The surface this binder covers is a mostly helical face of a MarR family transcriptional regulator from Alphaproteobacteria, where arginines lie among patches of hydrophobic side chains. The binder is an 80-residue minibinder. Every structure and every verdict on binding here comes from computation, not experiment.

Target: MSIGRTLHGHCCRETGDHGGNGRARYRLLYLLKRSYTVAKLGLDDVVREHGLSASDFTLLSFLRQLEPCSAADLARAQNVTPQATTQQVAQLKAKQLVVSEASPVNRRISLITMTPLGRARLAEVSKQARRLEDGMMAGLSDAERTALIDLLARMIETVEHKENEDADVG

Starting binder: GKPYSEMTPEEQLQWLIDNSKQNFKEDNPDATDEQLAEVERVVREVYAELGPGGDQVEIVKKIMKKLAETMENFFDPALQ

Co-folded model of the target and the binder:
């Protein structure tokens, strides 16, 4: 019973069982994991090269969509604590990437906005991130790129729809 | 300008459309009119569902999610 749960260790070793079609059973999940890992490592490098942490990039990206907004707004957007967000905003202010000012309608609230430097830094990272994606899809036709995105989105929708149906019934 | 919470529904929708298009163009300098129209369509769809009386943060998060799901050139930085 519990012993049987360890029988698939060879699929985790990357040396692979090449006896016929063994790799076909694990190809999807393996490819998804490798694709994400390669993409994330590349994106982390781009962000770091521009003087940002991954969390800085995430916060600035939400700020661009929400500004002017409070640290509480950014904490909710990121699903992190208000304390972590306040500390992160202080770090971004020290880097001159954001500023804060009291709200004209409620002086107890500080509203955060990006500086021109912050906006330029975010734009450059986004540009490099697009180049990373283009590089990953090099050699694919426009039709193949469209199909790849559509197929991945449909797989995600299938799983999320199933979860919503179970929650609605339960 | 006026805080989002003090905007009328019409002003909120227009602000979301303008901001989302601008952000998309910043990420995609060669954005086509067709792509920008799709951004607008997504924003209108989400605002119709959640918008009047809704939380700006939740509206923006859903817009970003929908754009990531439907747009070839959309990059979702929240996936960090």
């Amino acid at each position: 019973m519990s012993i049987g749960r360890t029988l698939h260790g060879h699929c985790c070793r990357e040396t692979g069982d090449h006896g016929g079609n063994g790799r076909a059973r694990y190809r999807l999940l393996y490819l998804l994991k490798r694709s994400y890992t390669v993409a994330k490592l590349g994106l982390d490098d781009v962000v770091r090269e521009h003087g940002l942490s991954a969390s800085d990039f995430t916060l600035l990206s939400f700020l661009r969509q929400l500004e002017p907004c409070s640290a509480a707004d950014l904490a909710r957007a990121q699903n992190v604590t208000p304390q972590a967000t306040t500390q992160q905003v202080a770090q971004l202010k020290a880097k001159q990437l954001v500023v804060s000012e009291a709200s004209p309608v409620n002086r107890r609230i500080s509203l955060i906005t990006m500086t021109p430097l912050g906006r330029a830094r975010l734009a450059e990272v986004s540009k490099q991130a697009r180049r990373l994606e283009d590089g990953m899809m090099a050699g694919l036709s426009d039709a193949e790129r469209t199909a790849l995105i559509d197929l991945l989105a449909r797989m995600i929708e299938t799983v999320e729809h199933k979860e919503n149906e179970d929650a609605d019934v339960g | 300008g006026k805080p989002y919470s003090e905007m009328t529904p019409e002003e909120q929708l227009q602000w979301l459309i303008d901001n989302s298009k601008q952000n998309f163009k910043e990420d995609n300098p060669d954005a086509t009119d067709e792509q920008l129209a799709e951004v607008e369509r997504v924003v209108r769809e989400v605002y119709a569902e959640l918008g009047p009386g809704g939380d700006q943060v939740e509206i923006v998060k859903k817009i970003m999610k929908k754009l990531a799901e439907t747009m070839e050139n959309f990059f979702d930085p929240a996936l960090q």

At the start, the binder's first helix runs past the target's Arg64, Gln65 and Arg119, its third helix rests around the target's Leu66, and its tail reaches the target's Leu43 and Phe57. Each candidate is built on the running best. Substitutions are always in the binder, and the residues they touch are the target's.

We begin with E26R/Q80G. The binder's Glu26 forms salt bridges with Arg64 and Arg119, and its Gln80 packs against Leu43 and Phe57. The candidate is predicted to bind less strongly than the running best. Arg26 puts a positive charge beside Arg119, and Gly80 makes no lasting contact. Either the repulsion or the lost packing could be responsible.

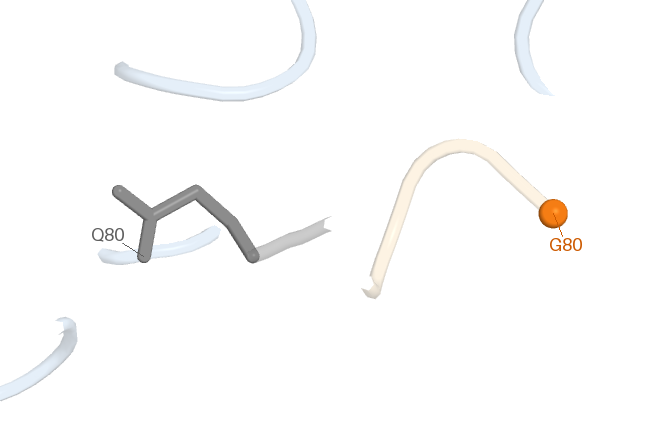
Close-up of Q80G, with no target residue near enough to draw; in the close-ups, old side chains are gray, new ones orange and target residues blue. Each close-up shows one of several predicted models, with close polar atoms joined by dashes; the text follows the consensus of the predictions, so the two can differ.

N23E/E69D alters the binder's Asn23, which lies against Arg64 and hydrogen-bonds to Gln65 and Arg119, and its Glu69, which sits near the like-charged Glu160. Predicted association is strongly disfavored relative to the running best. No reliable pose emerges, so contacts cannot explain the result.

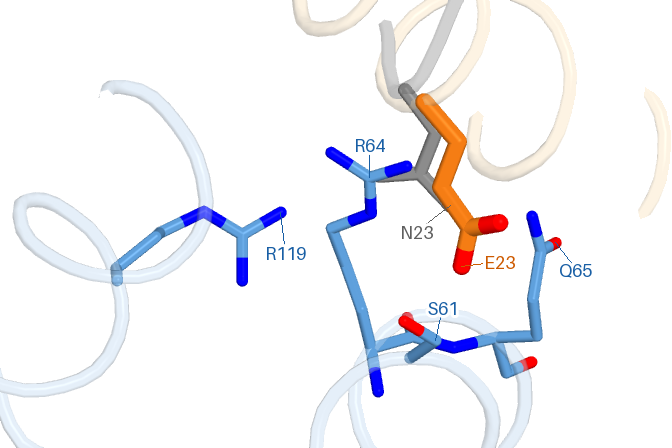
N23E laid onto the earlier pose, with target Ser61, Arg64, Gln65 and Arg119.

N23Y/M64F changes the same asparagine along with the binder's Met64, which packs against Phe62 and Gln65. The predicted binding outlook is strongly negative. Again the binder cannot be placed with confidence. Two larger aromatics may crowd the area around Gln65, but that is conjecture.

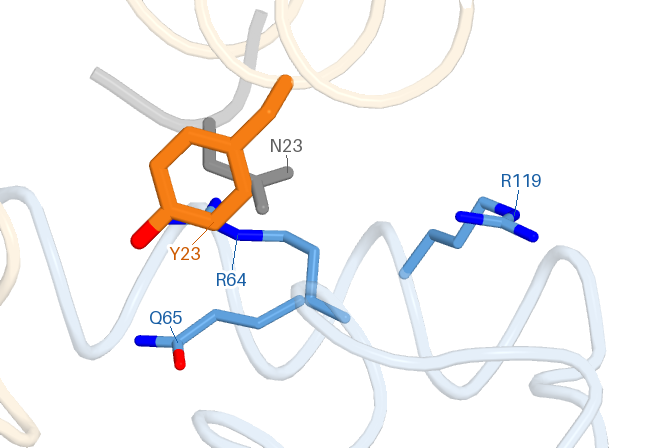
N23Y beside target Arg64, Gln65 and Arg119.

E26N/N28Q/A78V replaces the binder's salt-bridging Glu26, its Asn28, which grazes Arg130, and its Ala78, which rests on Phe62. This candidate is expected to bind less strongly than the running best. The pose shifts, with Gln28 against Arg130 and Val78 against Tyr36 and Lys40, while Asn26 only brushes Ala123. The new packing probably fails to repay the lost salt bridges.

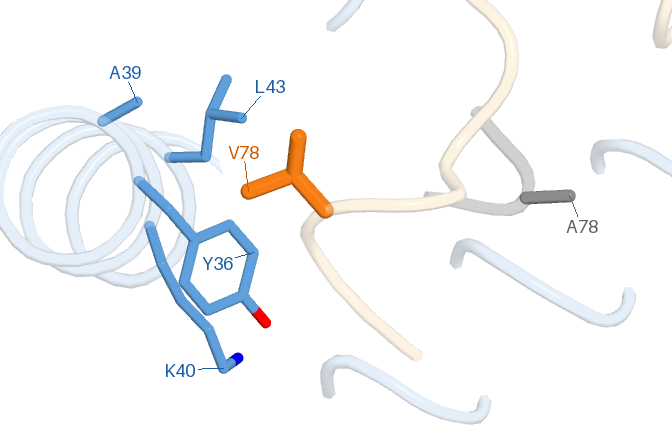
A78V with target Tyr36, Ala39, Lys40 and Leu43.

E6F/D30E involves two loop residues of the binder: Glu6 just reaches Val105, and Asp30 has no steady partner. Modelled association is on par with the running best, which stays unchanged. Phe6 packs against Val105 and Glu30 remains free, so a little extra hydrophobic contact at this edge seems to count for little.

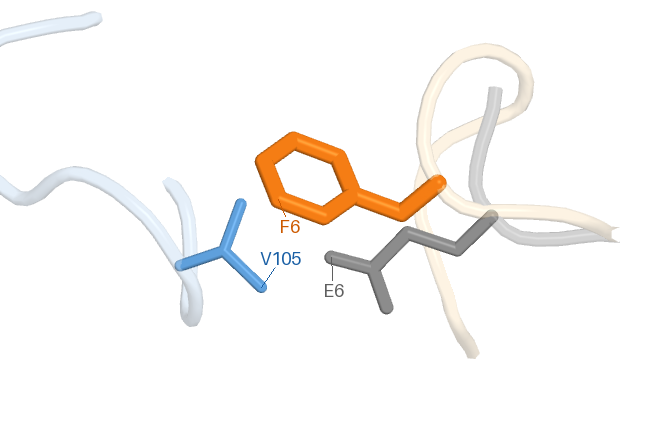
E6F beside target Val105.

In G1S/W15H/Q22K, the binder's Gly1 and Gln22 have no stable contacts to lose, and its Trp15 only skims Gln65, Leu66 and Glu67. The predicted outlook for binding is positive, and all three substitutions are carried forward. His15 hydrogen-bonds to the backbone of Glu67, as the binder's Asn19 now does too. Ser1 brushes Pro68, Pro104 and Leu111, and Lys22 lies along Arg119 despite their like charges. The added backbone bonds are a plausible reason, though no substitution is tested alone.

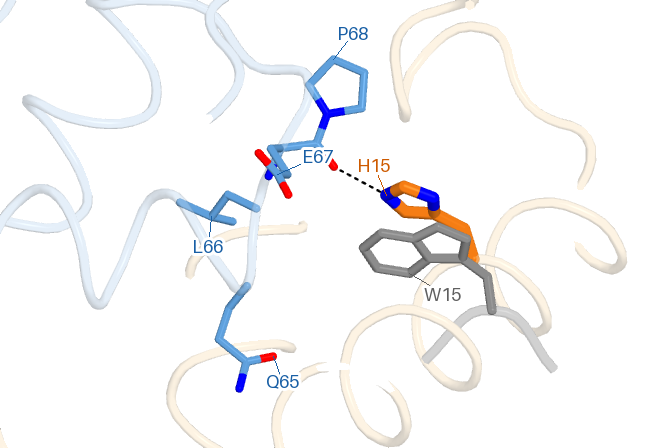
W15H with target Gln65, Leu66, Glu67 and Pro68.

Next comes Q56H/A78P. The binder's Gln56 packs against Leu66 and hydrogen-bonds to its backbone, while its Ala78 now lightly touches Phe57 and Ser61. The candidate is predicted to bind more strongly and becomes the running best. His56 keeps the packing without the hydrogen bond, and Pro78 settles against Phe57 and Thr58. Proline restricts the backbone and may steady the tail on this patch, although His56 could also contribute.

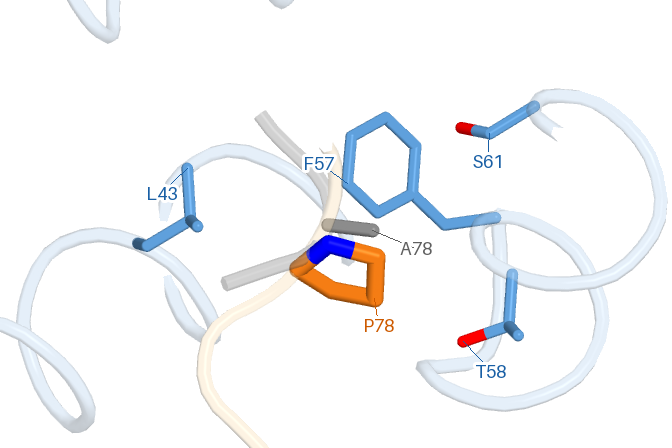
A78P with target Leu43, Phe57, Thr58 and Ser61.

F75I/P77E stays in the binder's tail, where Phe75 packs against Phe57, Ser126 and Ala129, and Pro77 against Ser61. Computed association is disfavored relative to the running best. Ile75 merely grazes Arg64, and Glu77 finds no steady partner. Salt bridges appear elsewhere, but apparently do not make up for the tail's lost packing.

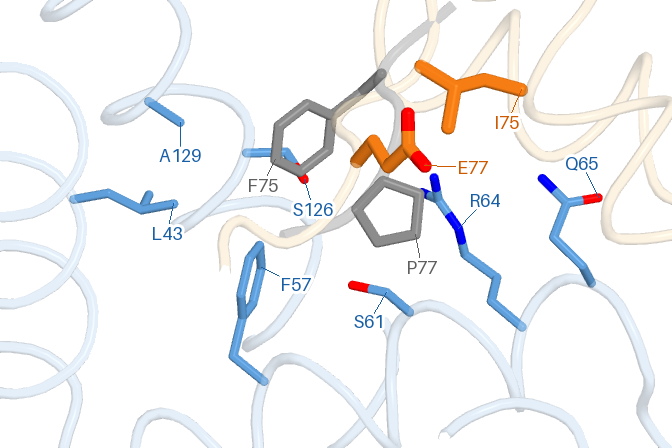
F75I/P77E with target residues including Phe57, Ser61, Arg64, Ser126 and Ala129.

K22Y/L79W exchanges the binder's Lys22, alongside Arg119, and its Leu79, nestled against Tyr36, Ala39 and Lys40. The binding outlook is predicted to be negative. Tyr22 keeps the packing without the charge repulsion, but Trp79 moves to Leu43 and Phe57, and the binder's Phe75 and Pro78 both lose Phe57. The large indole may be displacing its own neighbors.

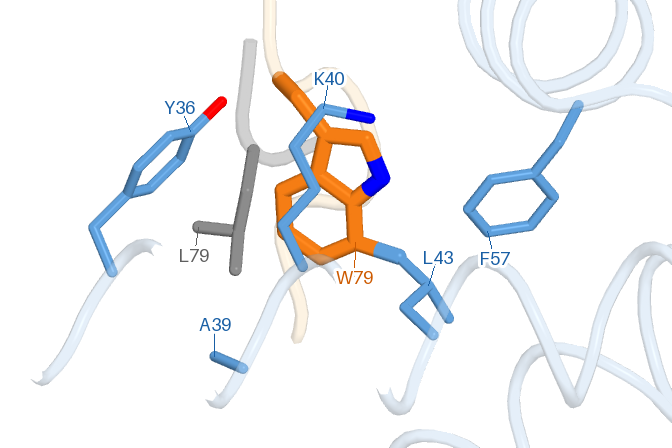
L79W with target Tyr36, Ala39, Lys40, Leu43 and Phe57.

In S20T/D27Y, the binder's Ser20 starts out hydrogen-bonded to Gln65. Its Asp27 forms a salt bridge with Arg64, a hydrogen bond with Ser126 and a backbone bond with Arg130. The candidate is expected to bind far less strongly than the running best. Thr20 hardly reaches Gln65, and Tyr27 packs against and hydrogen-bonds to Arg64 and Ser126 but offers no charge. The binder's Asn19 and Asn23 each lose a bond while Asn23 gains another, suggesting a disturbed polar network along the helix.

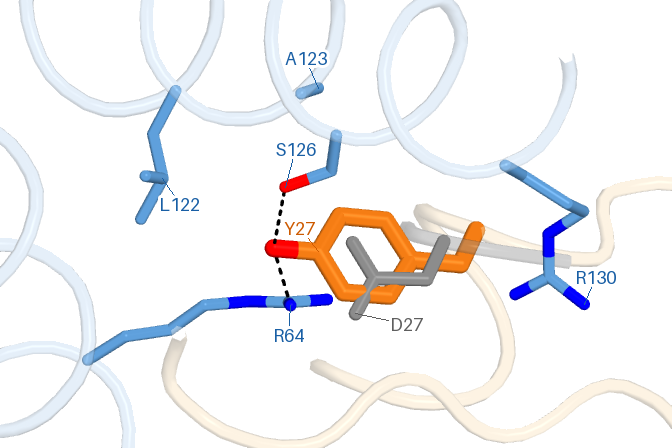
D27Y with target Arg64, Leu122, Ala123, Ser126 and Arg130.

N23F/F75L/P78V takes in the binder's Asn23, now bonded to Arg119 and the Arg64 backbone, and its Phe75 and Pro78, which share Phe57. Predicted association is disfavored relative to the running best. The pose shifts: Phe23 lies on Arg64 and Gln65, Leu75 keeps only Phe57, and Val78 moves to Phe62. The binder's N-terminal loop also leaves Val105 and Leu111, so the cost may be spread widely.

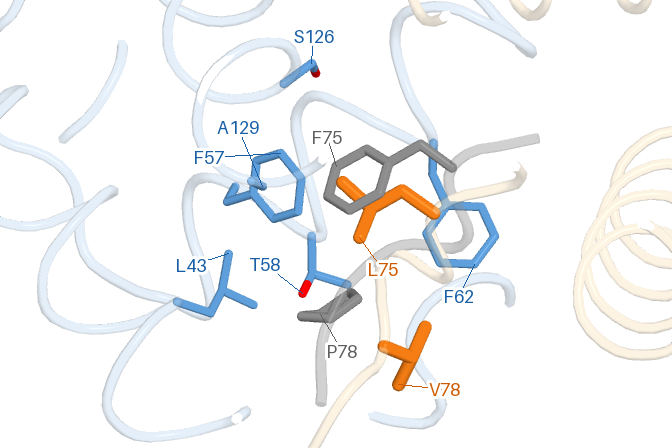
F75L/P78V with target residues including Phe57, Thr58, Phe62, Ser126 and Ala129.

N23Y/E26D/D27F changes three polar residues of the binder's first helix: Asn23 and Glu26, both engaging Arg119, and Asp27, paired with Arg64. The modelled binding outlook is negative. Tyr23 packs against Ser61, Arg64 and Gln65, so a tyrosine can fit here. Asp26 pairs with Arg64 instead of Arg119, and Phe27 simply rests on Ser126. Packing seems a poor exchange for the hydrogen bonds and the hold on Arg119.

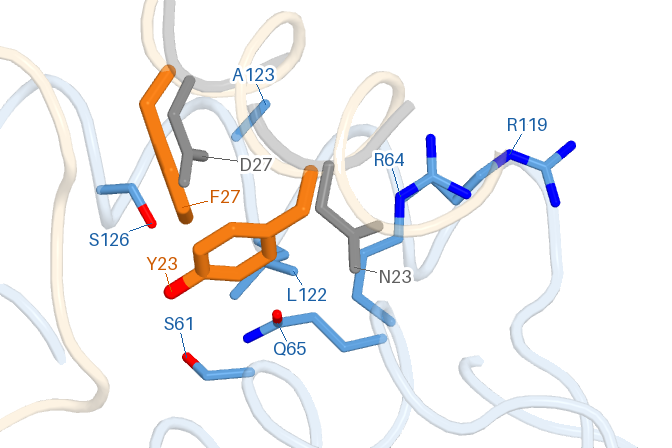
N23Y/D27F with target residues including Ser61, Arg64, Gln65, Arg119 and Ser126.

S20H/N23D/V57Q alters the binder's hydrogen-bonding Ser20 and Asn23, plus its Val57, which sits among Leu66, Asp73, Arg76 and Ala77. The candidate is predicted to bind far less strongly than the running best. Asp23 forms salt bridges with Arg64 and Arg119, and Gln57 keeps most of the packing and bonds to the Asp73 backbone. However, His20 loses Gln65, and the binder's Asn19 loses its bonds to the Gln65 and Glu67 backbone. Those neutral bonds may matter more than added charge pairing.

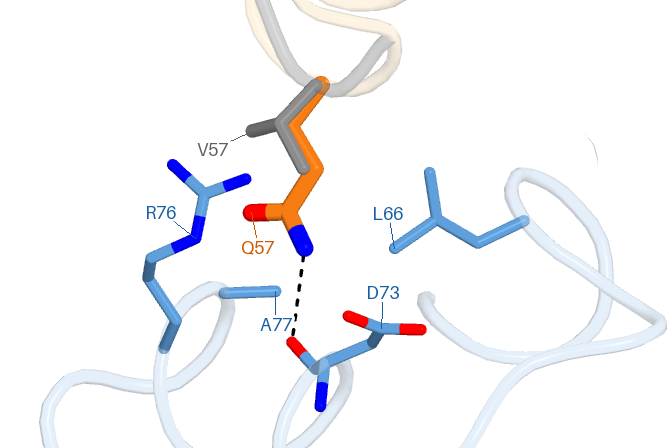
V57Q with target Leu66, Asp73, Arg76 and Ala77.

E26A/F74L replaces the binder's Glu26, salt-bridged to Arg119, and its Phe74, which grazes Gln65. Computed association is disfavored relative to the running best. Ala26 has no lasting contact, and Leu74 only skims Ser126, Ala129, Arg130 and Glu133. The binder's Lys22 and Asn23 also let go of Arg119, hinting that the glutamate helps hold that arginine in place.

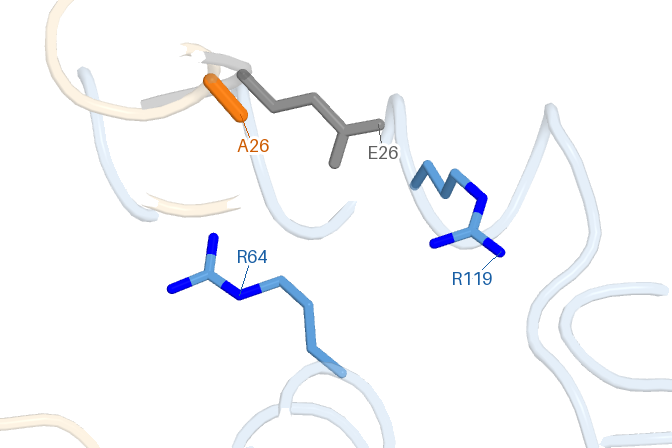
E26A with target Arg64 and Arg119.

D27S/F75R/L79H changes the binder's Asp27, paired with Arg64, its Phe75, against Phe57, Ser126 and Ala129, and its Leu79, against Tyr36, Ala39 and Lys40. The predicted outlook for binding is negative. Ser27 reduces the salt bridge to a hydrogen bond, Arg75 lies against the like-charged Arg130, and His79 has no steady contact. Each could plausibly contribute.

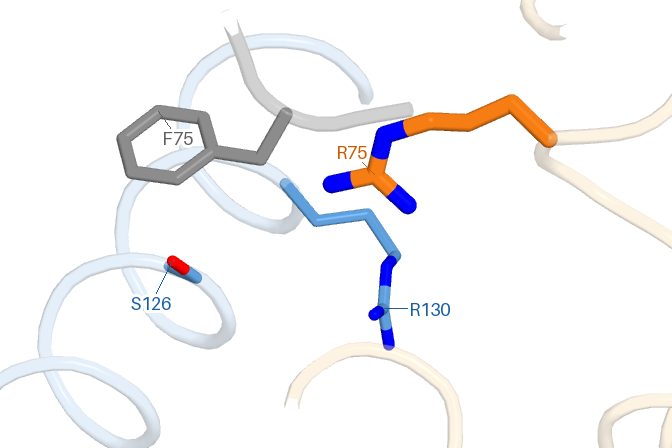
F75R beside target Ser126 and Arg130.

The best design overall carries G1S/W15H/Q22K and Q56H/A78P. It is predicted to bind far better than the start, with a confidently modelled interface.

Final binder: SKPYSEMTPEEQLQHLIDNSKKNFKEDNPDATDEQLAEVERVVREVYAELGPGGDHVEIVKKIMKKLAETMENFFDPPLQ

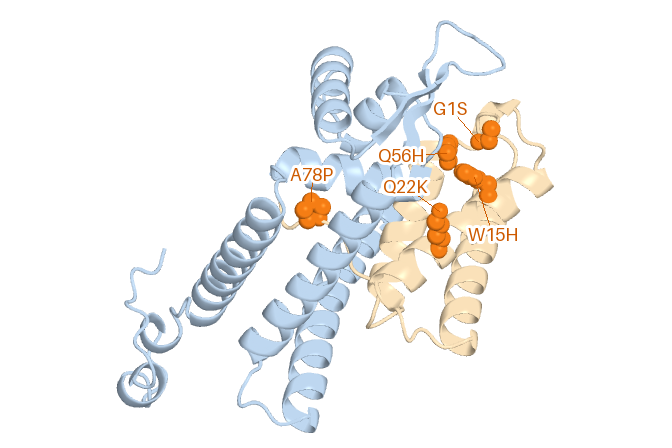
The final complex, with the target pale blue, the binder pale orange and side chains that differ from the start as orange spheres.

Since substitutions came in groups, preferences at single positions remain inferences. On the binder's first helix, the predictions favor neutral hydrogen bonders, His15, Asn19, Ser20 and Asn23, facing the target's stretch from Arg64 to Glu67, followed by acidic Glu26 and Asp27 for the target's Arg119 and Arg64. On the third helix, the binder's His56, Val57, Val60 and Met64 supply packing around the target's Phe62, Gln65 and Leu66, though they are less thoroughly explored. In the tail, the predictions favor an aromatic Phe75, prolines at 77 and 78, and a medium-sized aliphatic Leu79, covering the target from Phe57 to Tyr36. They argue against removing or reversing the charges at binder positions 26 and 27, putting acids or aromatics at 23, enlarging Ser20, and introducing charge or a bulky tryptophan where the tail packs.